# Side-chain substitutions in a minibinder against YjbR

The target was the YjbR protein from Bacillales, or possibly a single domain of it. Its modelled binding site spanned several strands, neighbouring loops and part of a helix, and the binder was a three-helix miniprotein of 63 residues. All structures and outcomes described here were computed, and none was measured.

Target sequence: MGHQQITSKEGLALVEKVRKLAMRLPEVAEQVDAFGHISFRVNDKPFVMMGEGREDGPTLSIKTLPTTQEYLLAQEHFYKTPYIGQHAWVSIVGENVTDWKAIESYLIEGYLRSAPKRLAKLVQAT

Starting binder sequence: NEVEEEEIEIVKIILEILKYYGPDNLDPALDMLFFMEDDDPNAGFIKELKKILKKRKKEIEAQ

Modelled complex:
Amino acid sequence: MGHQQITSKEGLALVEKVRKLAMRLPEVAEQVDAFGHISFRVNDKPFVMMGEGREDGPTLSIKTLPTTQEYLLAQEHFYKTPYIGQHAWVSIVGENVTDWKAIESYLIEGYLRSAPKRLAKLVQAT
Amino acid sequence: NEVEEEEIEIVKIILEILKYYGPDNLDPALDMLFFMEDDDPNAGFIKELKKILKKRKKEIEAQ
């Protein structure tokens, strides 16, 4: 459960791609959490968490709907996020991220789960 | 029952975090509770834990 700050070139590049997508959504804030992870939040609720493990390298974790989590866990490369997977979080190692259109759709889903109704309606109308 | 077992598991994770980061550093445990929070039956229990830890954090800051 240790602190896992992103320091590698690959990890920083992964963060830049995710940041670009997440920041398209209204009122998203980027924050370093108390574990040293980079998180993206709306209404103080995290929907994305990114860290870098010594063995796994950079990872992307996303809060999903329970039905989406079930679907992703049946796919190659997605796994339950440690400690919080029972709360609908999934993880993927950054080197295995290949379909950025799919990733964007999951980011938006996590956002919509976390956002207040005003923002969720705004995003869904567009 | 399954609800009580899940609540016990949540508490165990929070206690492990408090042990690792120190009992007076409550921010890691609070962040973990933010990650766990859902609209499901456990949300009420998690909100109460957050309330307890936030109160304790204020008490520590007042010392």

In the starting complex, the binder's second helix lay against target Phe35, Pro46, Met49, Ile84 and Trp89, with the target's charged Asp33 and Arg41 nearby. Each mutant was compared with the incumbent, the best design up to that point.

## 1. I46A

Binder Ile46, in the third helix, only grazed target His87. With I46A, the binder was predicted to grip the target worse, and the starting design was retained. Alanine made no steady contact, and binder Asp38 lost its salt bridge to target Arg113. Ile46 may have supported the interface indirectly, through the binder's own packing.

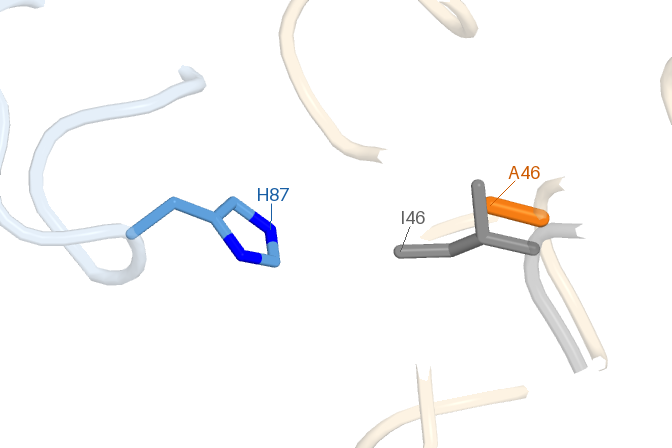
I46A near target His87, with the old side chain in gray, the new one in orange and target residues in blue. Throughout, dashed lines are the polar contacts of just the one model drawn; the text counts only contacts that most of the models share.

## 2. Y20T, D31R, F35V and E37Y

Binder Asp31 paired with target Arg41, binder Phe35 filled the hydrophobic patch around target Met49, and the Glu37 backbone bonded to target Lys63. Tyr20 had no steady partner. Once all four were altered, the predicted grip was greatly loosened, and the mutant was dropped. No reliable pose emerged. Charge repulsion at position 31 and lost packing at 35 were plausible causes, but could not be separated.

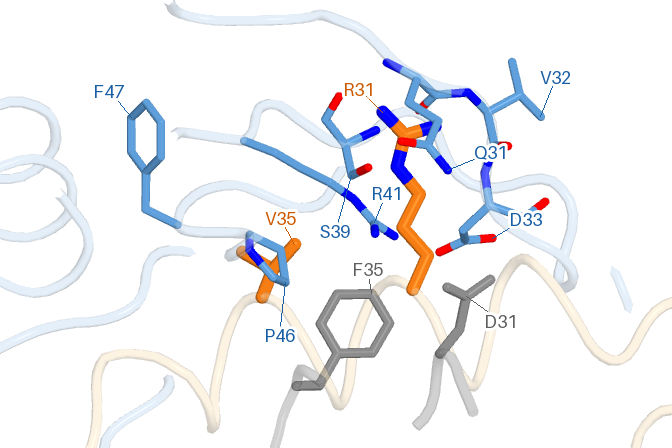
F35V and D31R laid onto the earlier pose, near target Asp33, Ser39, Arg41 and Pro46.

## 3. Y21H, M36Y, E37Q and D38K

Binder Tyr21 rested on target Phe35, while Met36, Glu37 and Asp38 engaged target His87, Lys63 and Arg113, respectively. Engineered into the incumbent, these substitutions sharply loosened predicted binding and were discarded. The binder could not be placed with confidence. Lysine facing target Arg113 may have contributed by turning attraction into repulsion.

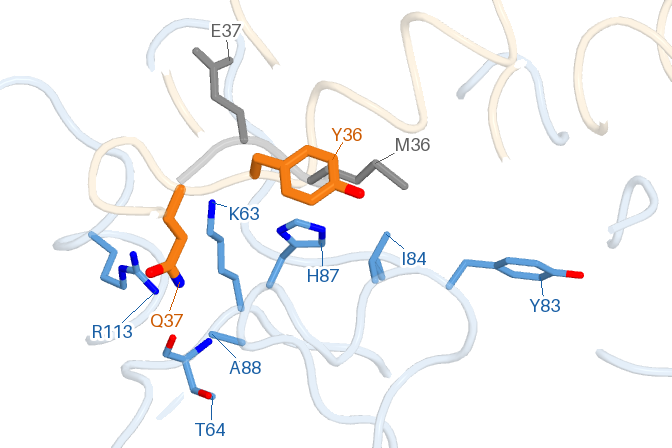
M36Y and E37Q superimposed on the earlier pose, beside target Lys63, Tyr83, His87 and Arg113.

## 4. M32T

Binder Met32, in the second helix, lay against target Phe35 and Tyr83. Bearing M32T, the binder was expected to bind less strongly, so methionine stayed. Threonine merely brushed target Phe35 and Ile84, and binder residues 31, 34 and 35 also lost packing. A short, branched side chain probably could not span the space that methionine filled.

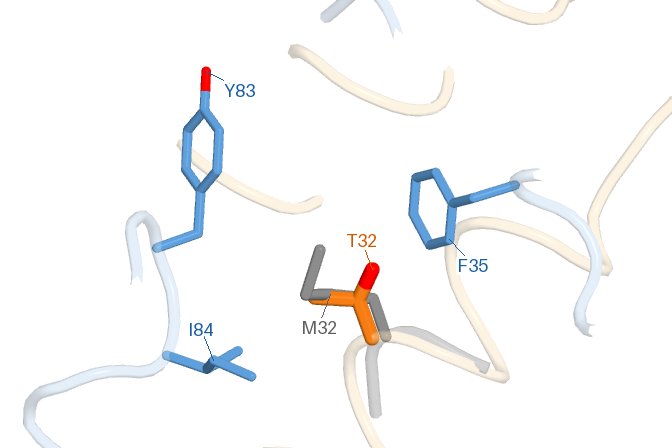
M32T among target Phe35, Tyr83 and Ile84.

## 5. E16L, P28T, F34I and M36H

Binder Glu16 lightly touched target Met1 and Tyr83. In the second helix, Pro28 met target Ala34 and Phe35, Phe34 met target Pro46, and Met36 met target His87. For this mutant, predicted binding deteriorated severely, and the incumbent stood. No dependable pose was found, perhaps because several packing positions had changed together.

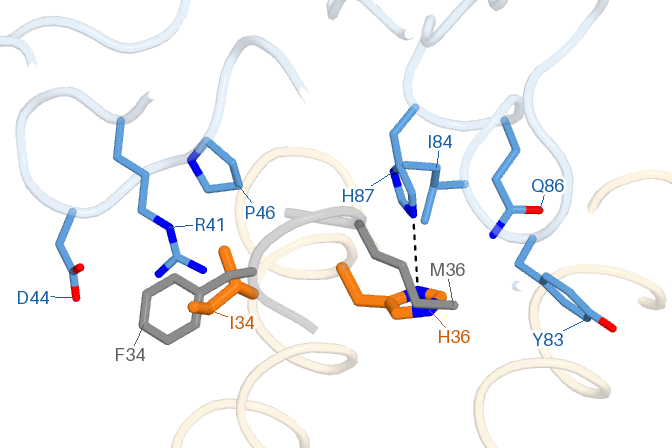
M36H and F34I with target Arg41, Pro46, Ile84 and His87.

## 6. F34D and F35L

Binder Phe34 touched target Pro46, while binder Phe35 nestled among target Phe35, Pro46, Met49, Ile84 and Trp89. With F34D and F35L, the binder was predicted to grip better and became the incumbent.

Asp34 kept the contact with Pro46 and added a salt bridge to target Arg41. Leu35 preserved most of the hydrophobic contacts, although binder Met32 parted from target Tyr83. The new charge pair was a likely source of the gain, but neither substitution was tested alone.

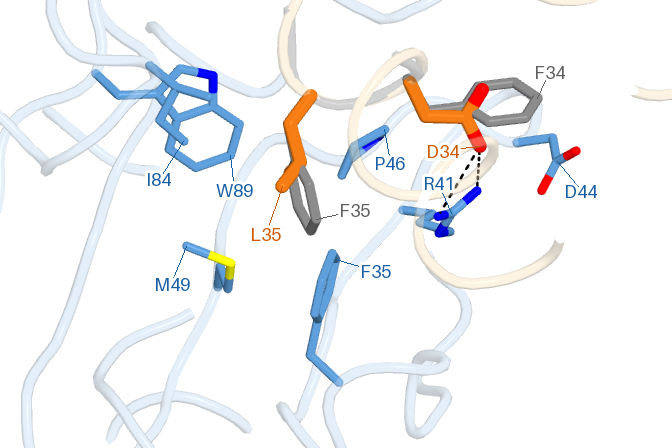
F35L and F34D against target Arg41, Pro46, Met49, Ile84 and Trp89.

## 7. L35Y

Binder Leu35 contacted target Pro46, Met49, Ile84 and Trp89, and its backbone bonded to Trp89. The binder was altered by L35Y. Its modelled grip was thereby tightened, and tyrosine was carried forward.

Tyr35 retained those contacts and added hydrogen bonds to target Asp33 and Ser39. Binder Met32 regained target Tyr83, and Tyr21 reached target Met1. Tyrosine apparently suited a hydrophobic pocket with a polar edge, its ring covering the former and its hydroxyl satisfying the latter.

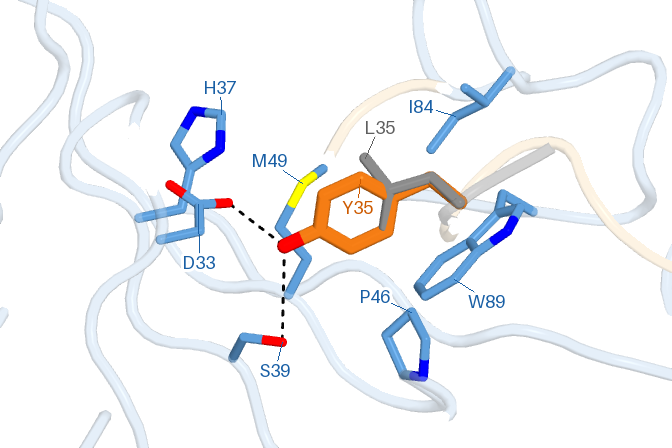
L35Y with target Asp33, Ser39, Pro46, Met49, Ile84 and Trp89.

## 8. Y21H and D31S

Binder Tyr21 contacted target Met1 and Phe35. Asp31 paired with target Arg41 and bonded to the target's Ala34 backbone, despite lying near the like-charged Asp33. Introduced into the incumbent, Y21H and D31S loosened predicted binding and were not kept. Ser31 preserved the backbone bond but not the salt bridge, His21 scarcely reached target Phe35, and binder Tyr35 lost its bond to target Ser39. These losses may have outweighed any relief of repulsion.

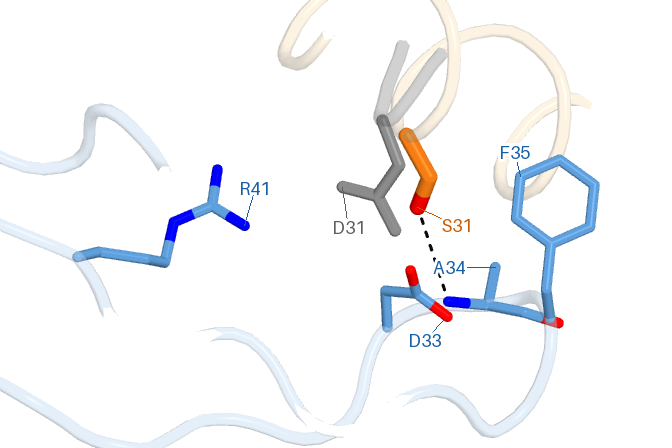
D31S beside target Asp33, Ala34, Phe35 and Arg41.

## 9. L30I

Binder Leu30, in the second helix, had no lasting contact with the target. Bearing L30I, the binder was predicted to bind with roughly unchanged strength, and the incumbent remained. Isoleucine likewise found no partner, which probably explained the tolerance, although binder Asp31 lost its packing against target Phe35.

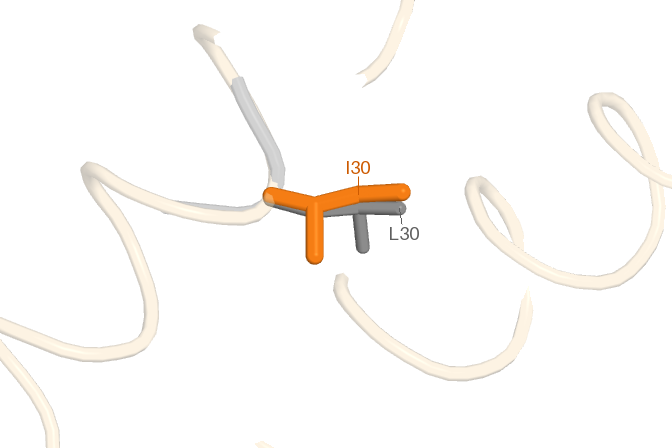
L30I, with no target residue close enough to be drawn.

## 10. Y35W

Binder Tyr35 occupied the hydrophobic pocket and bonded to target Asp33 and Ser39. For the Y35W mutant, computed binding deteriorated greatly, so tyrosine was retained. Tryptophan reached target Phe35 and His37 but gave up the hydroxyl's hydrogen bonds and the packing against target Trp89. The larger ring seemingly matched neither the pocket's shape nor its polar edge.

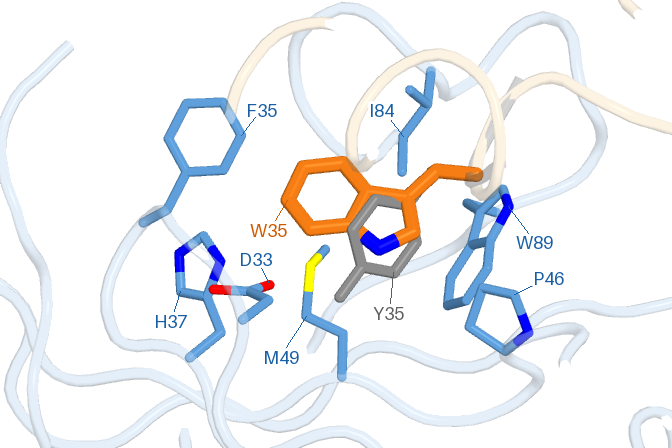
Y35W among target Asp33, Phe35, His37, Met49 and Trp89.

## 11. D31E, Y35F, M36L and E59A

Binder Asp31 bonded to target Ala34 and Arg41, Tyr35 to target Asp33, Ser39 and Trp89, and Met36 to target His87. Glu59, in the third helix, had no steady partner. With these substitutions, the binder was predicted to grip far worse and was set aside. Glu31 kept the salt bridge, but the hydrogen bonds at positions 31, 35 and 36 disappeared. Their combined loss probably mattered, since much of the packing survived.

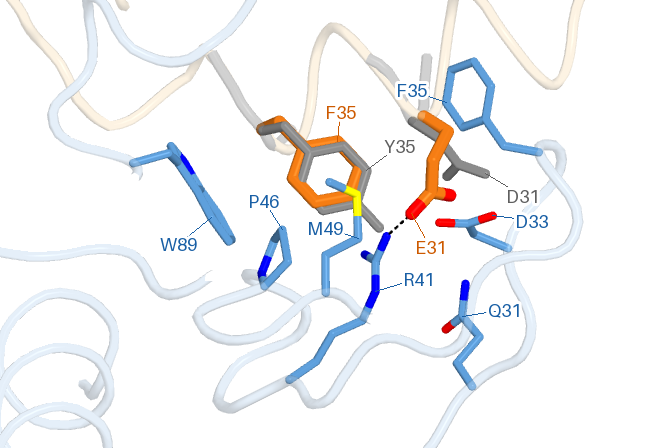
Y35F and D31E near target Asp33, Arg41, Pro46, Met49 and Trp89.

## 12. Y20K

In the incumbent, first-helix Tyr20 leaned on target Met1 and Gly2. The binder was altered by Y20K. Its predicted grip stayed about as it was, and the substitution was not adopted. Lysine only skimmed Met1, and binder Tyr21 also lost its packing there, suggesting that contacts with the target's amino terminus contributed little.

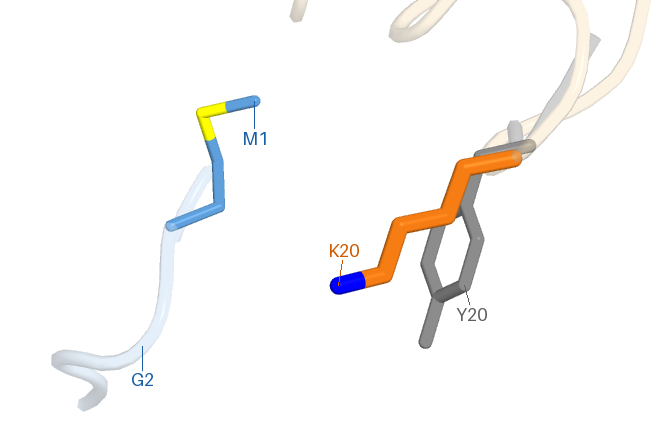
Y20K next to target Met1 and Gly2.

## 13. I13V, Y35D, M36Q and D38W

Binder Ile13 lay on target Tyr83, Tyr35 filled the pocket, Met36 held target His87, and Asp38 loosely approached target Lys63, His87 and Arg113. Built into the incumbent, the substitutions drastically loosened predicted binding and were rejected. The pose became uncertain. Placing a carboxylate in a largely hydrophobic pocket was a likely contributor, though its effect was not isolated.

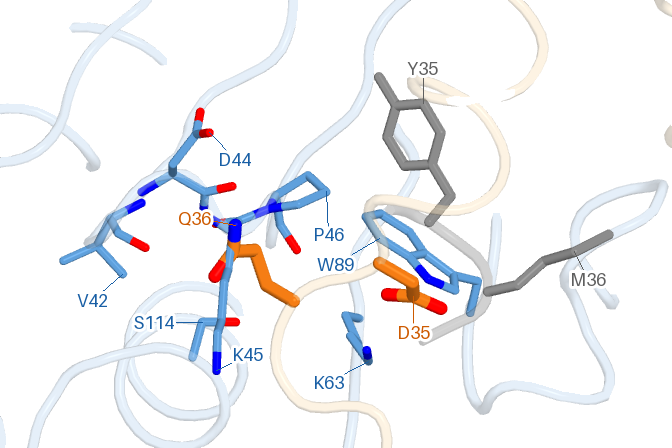
Y35D and M36Q overlaid on the earlier pose, near target Asp44, Pro46, Lys63 and Trp89.

## 14. E6N, Y21L, D31Y and I46T

Binder Glu6 and Ile46 both grazed target His87, Tyr21 contacted target Met1 and Phe35, and Asp31 bonded to target Ala34 and Arg41. Bearing all four substitutions, the binder was expected to bind much less strongly, and the incumbent stood. Tyr31 bonded to target Gln31 but lacked aspartate's salt bridge and backbone bond. Leu21 made little contact, and binder Tyr35 lost target Ser39. Disruption of this polar network may explain part of the decline.

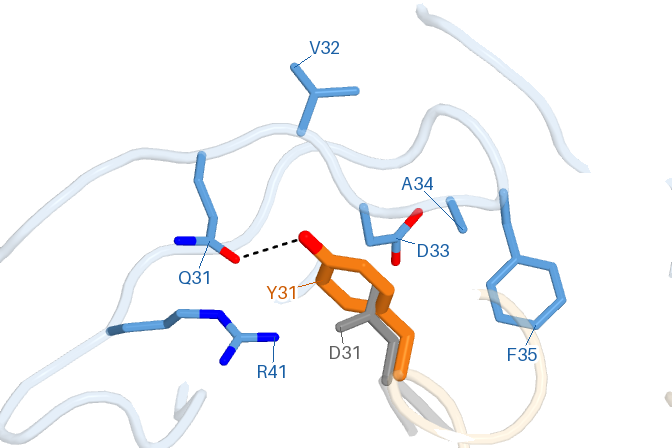
D31Y with target Gln31, Asp33, Ala34 and Arg41.

## 15. E7R, Y21F, L30I and D40G

Binder Glu7 and Leu30 had no steady partners, and loop residue Asp40 brushed target His87. Tyr21 lay against target Met1 and Phe35 and bonded to the Met1 backbone. For this mutant, predicted binding improved, and it became the incumbent.

Phe21 kept only target Phe35, while Arg7, Ile30 and Gly40 made no stable contact. Binder Asp38 gained a hydrogen bond to target His87, possibly because glycine let the loop adjust. L30I alone had been about neutral, and the contacts did not clearly explain the gain.

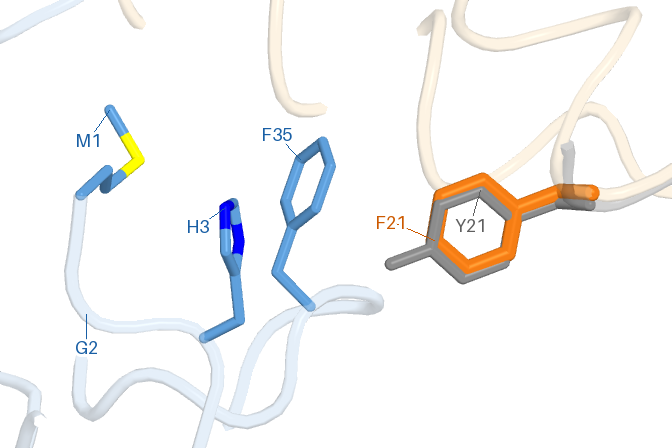
Y21F near target Met1, Gly2, His3 and Phe35.

## 16. M36Y

Binder Met36, at the end of the second helix, rested on target His87 and bonded to it through the backbone. With M36Y, the binder was predicted to grip worse, and methionine was kept. Tyrosine added contact with target Ile84 and a bond to the target's Tyr83 backbone, but binder Ile13 lost Tyr83 and binder Tyr35 lost target Ser39. The bulkier ring probably made its contacts at the expense of its neighbours.

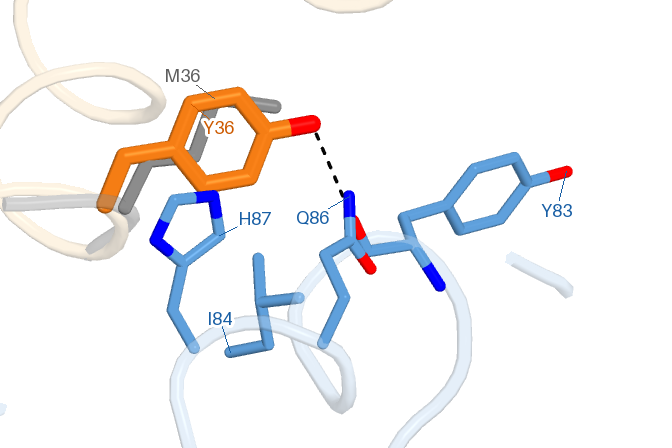
M36Y beside target Tyr83, Ile84, Gln86 and His87.

## The final design and the target's preferences

Mutant 15 was the best design overall, with predicted binding far better than that of the start. It differed from the starting sequence by E7R, Y21F, L30I, F34D, F35Y and D40G.

Final binder sequence: NEVEEERIEIVKIILEILKYFGPDNLDPAIDMLDYMEDDGPNAGFIKELKKILKKRKKEIEAQ

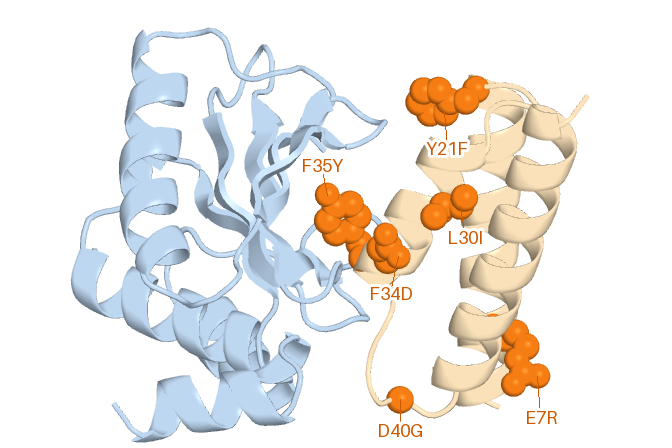
The final complex, with the target in pale blue, the binder in pale orange and side chains that differ from the start as orange spheres.

The predictions favored an interface carried by the binder's second helix. The clearest preference was for tyrosine at position 35, where it packed against target Pro46, Met49, Ile84 and Trp89 while bonding to Asp33 and Ser39. Aspartates at binder positions 31 and 34, both paired with target Arg41, also appeared favorable, although that evidence came from combined substitutions.

Flexible methionines were preferred at binder position 32, against target Phe35 and Tyr83, and at 36, against target His87. Nonpolar binder residues Ile13, Ile17, Phe21 and Pro28 completed the cover over target Tyr83 and Phe35. The binder's acidic loop at positions 37 to 39 met target Lys63, His87 and Arg113.

Binder positions 20 and 30 tolerated the single substitutions tried. The predictions disfavored tryptophan at 35, tyrosine at 36, threonine at 32 and alanine at 46, as well as every combination that removed Asp31. Overall, they favored side chains that fitted the hydrophobic surface while leaving the polar bonds around it intact.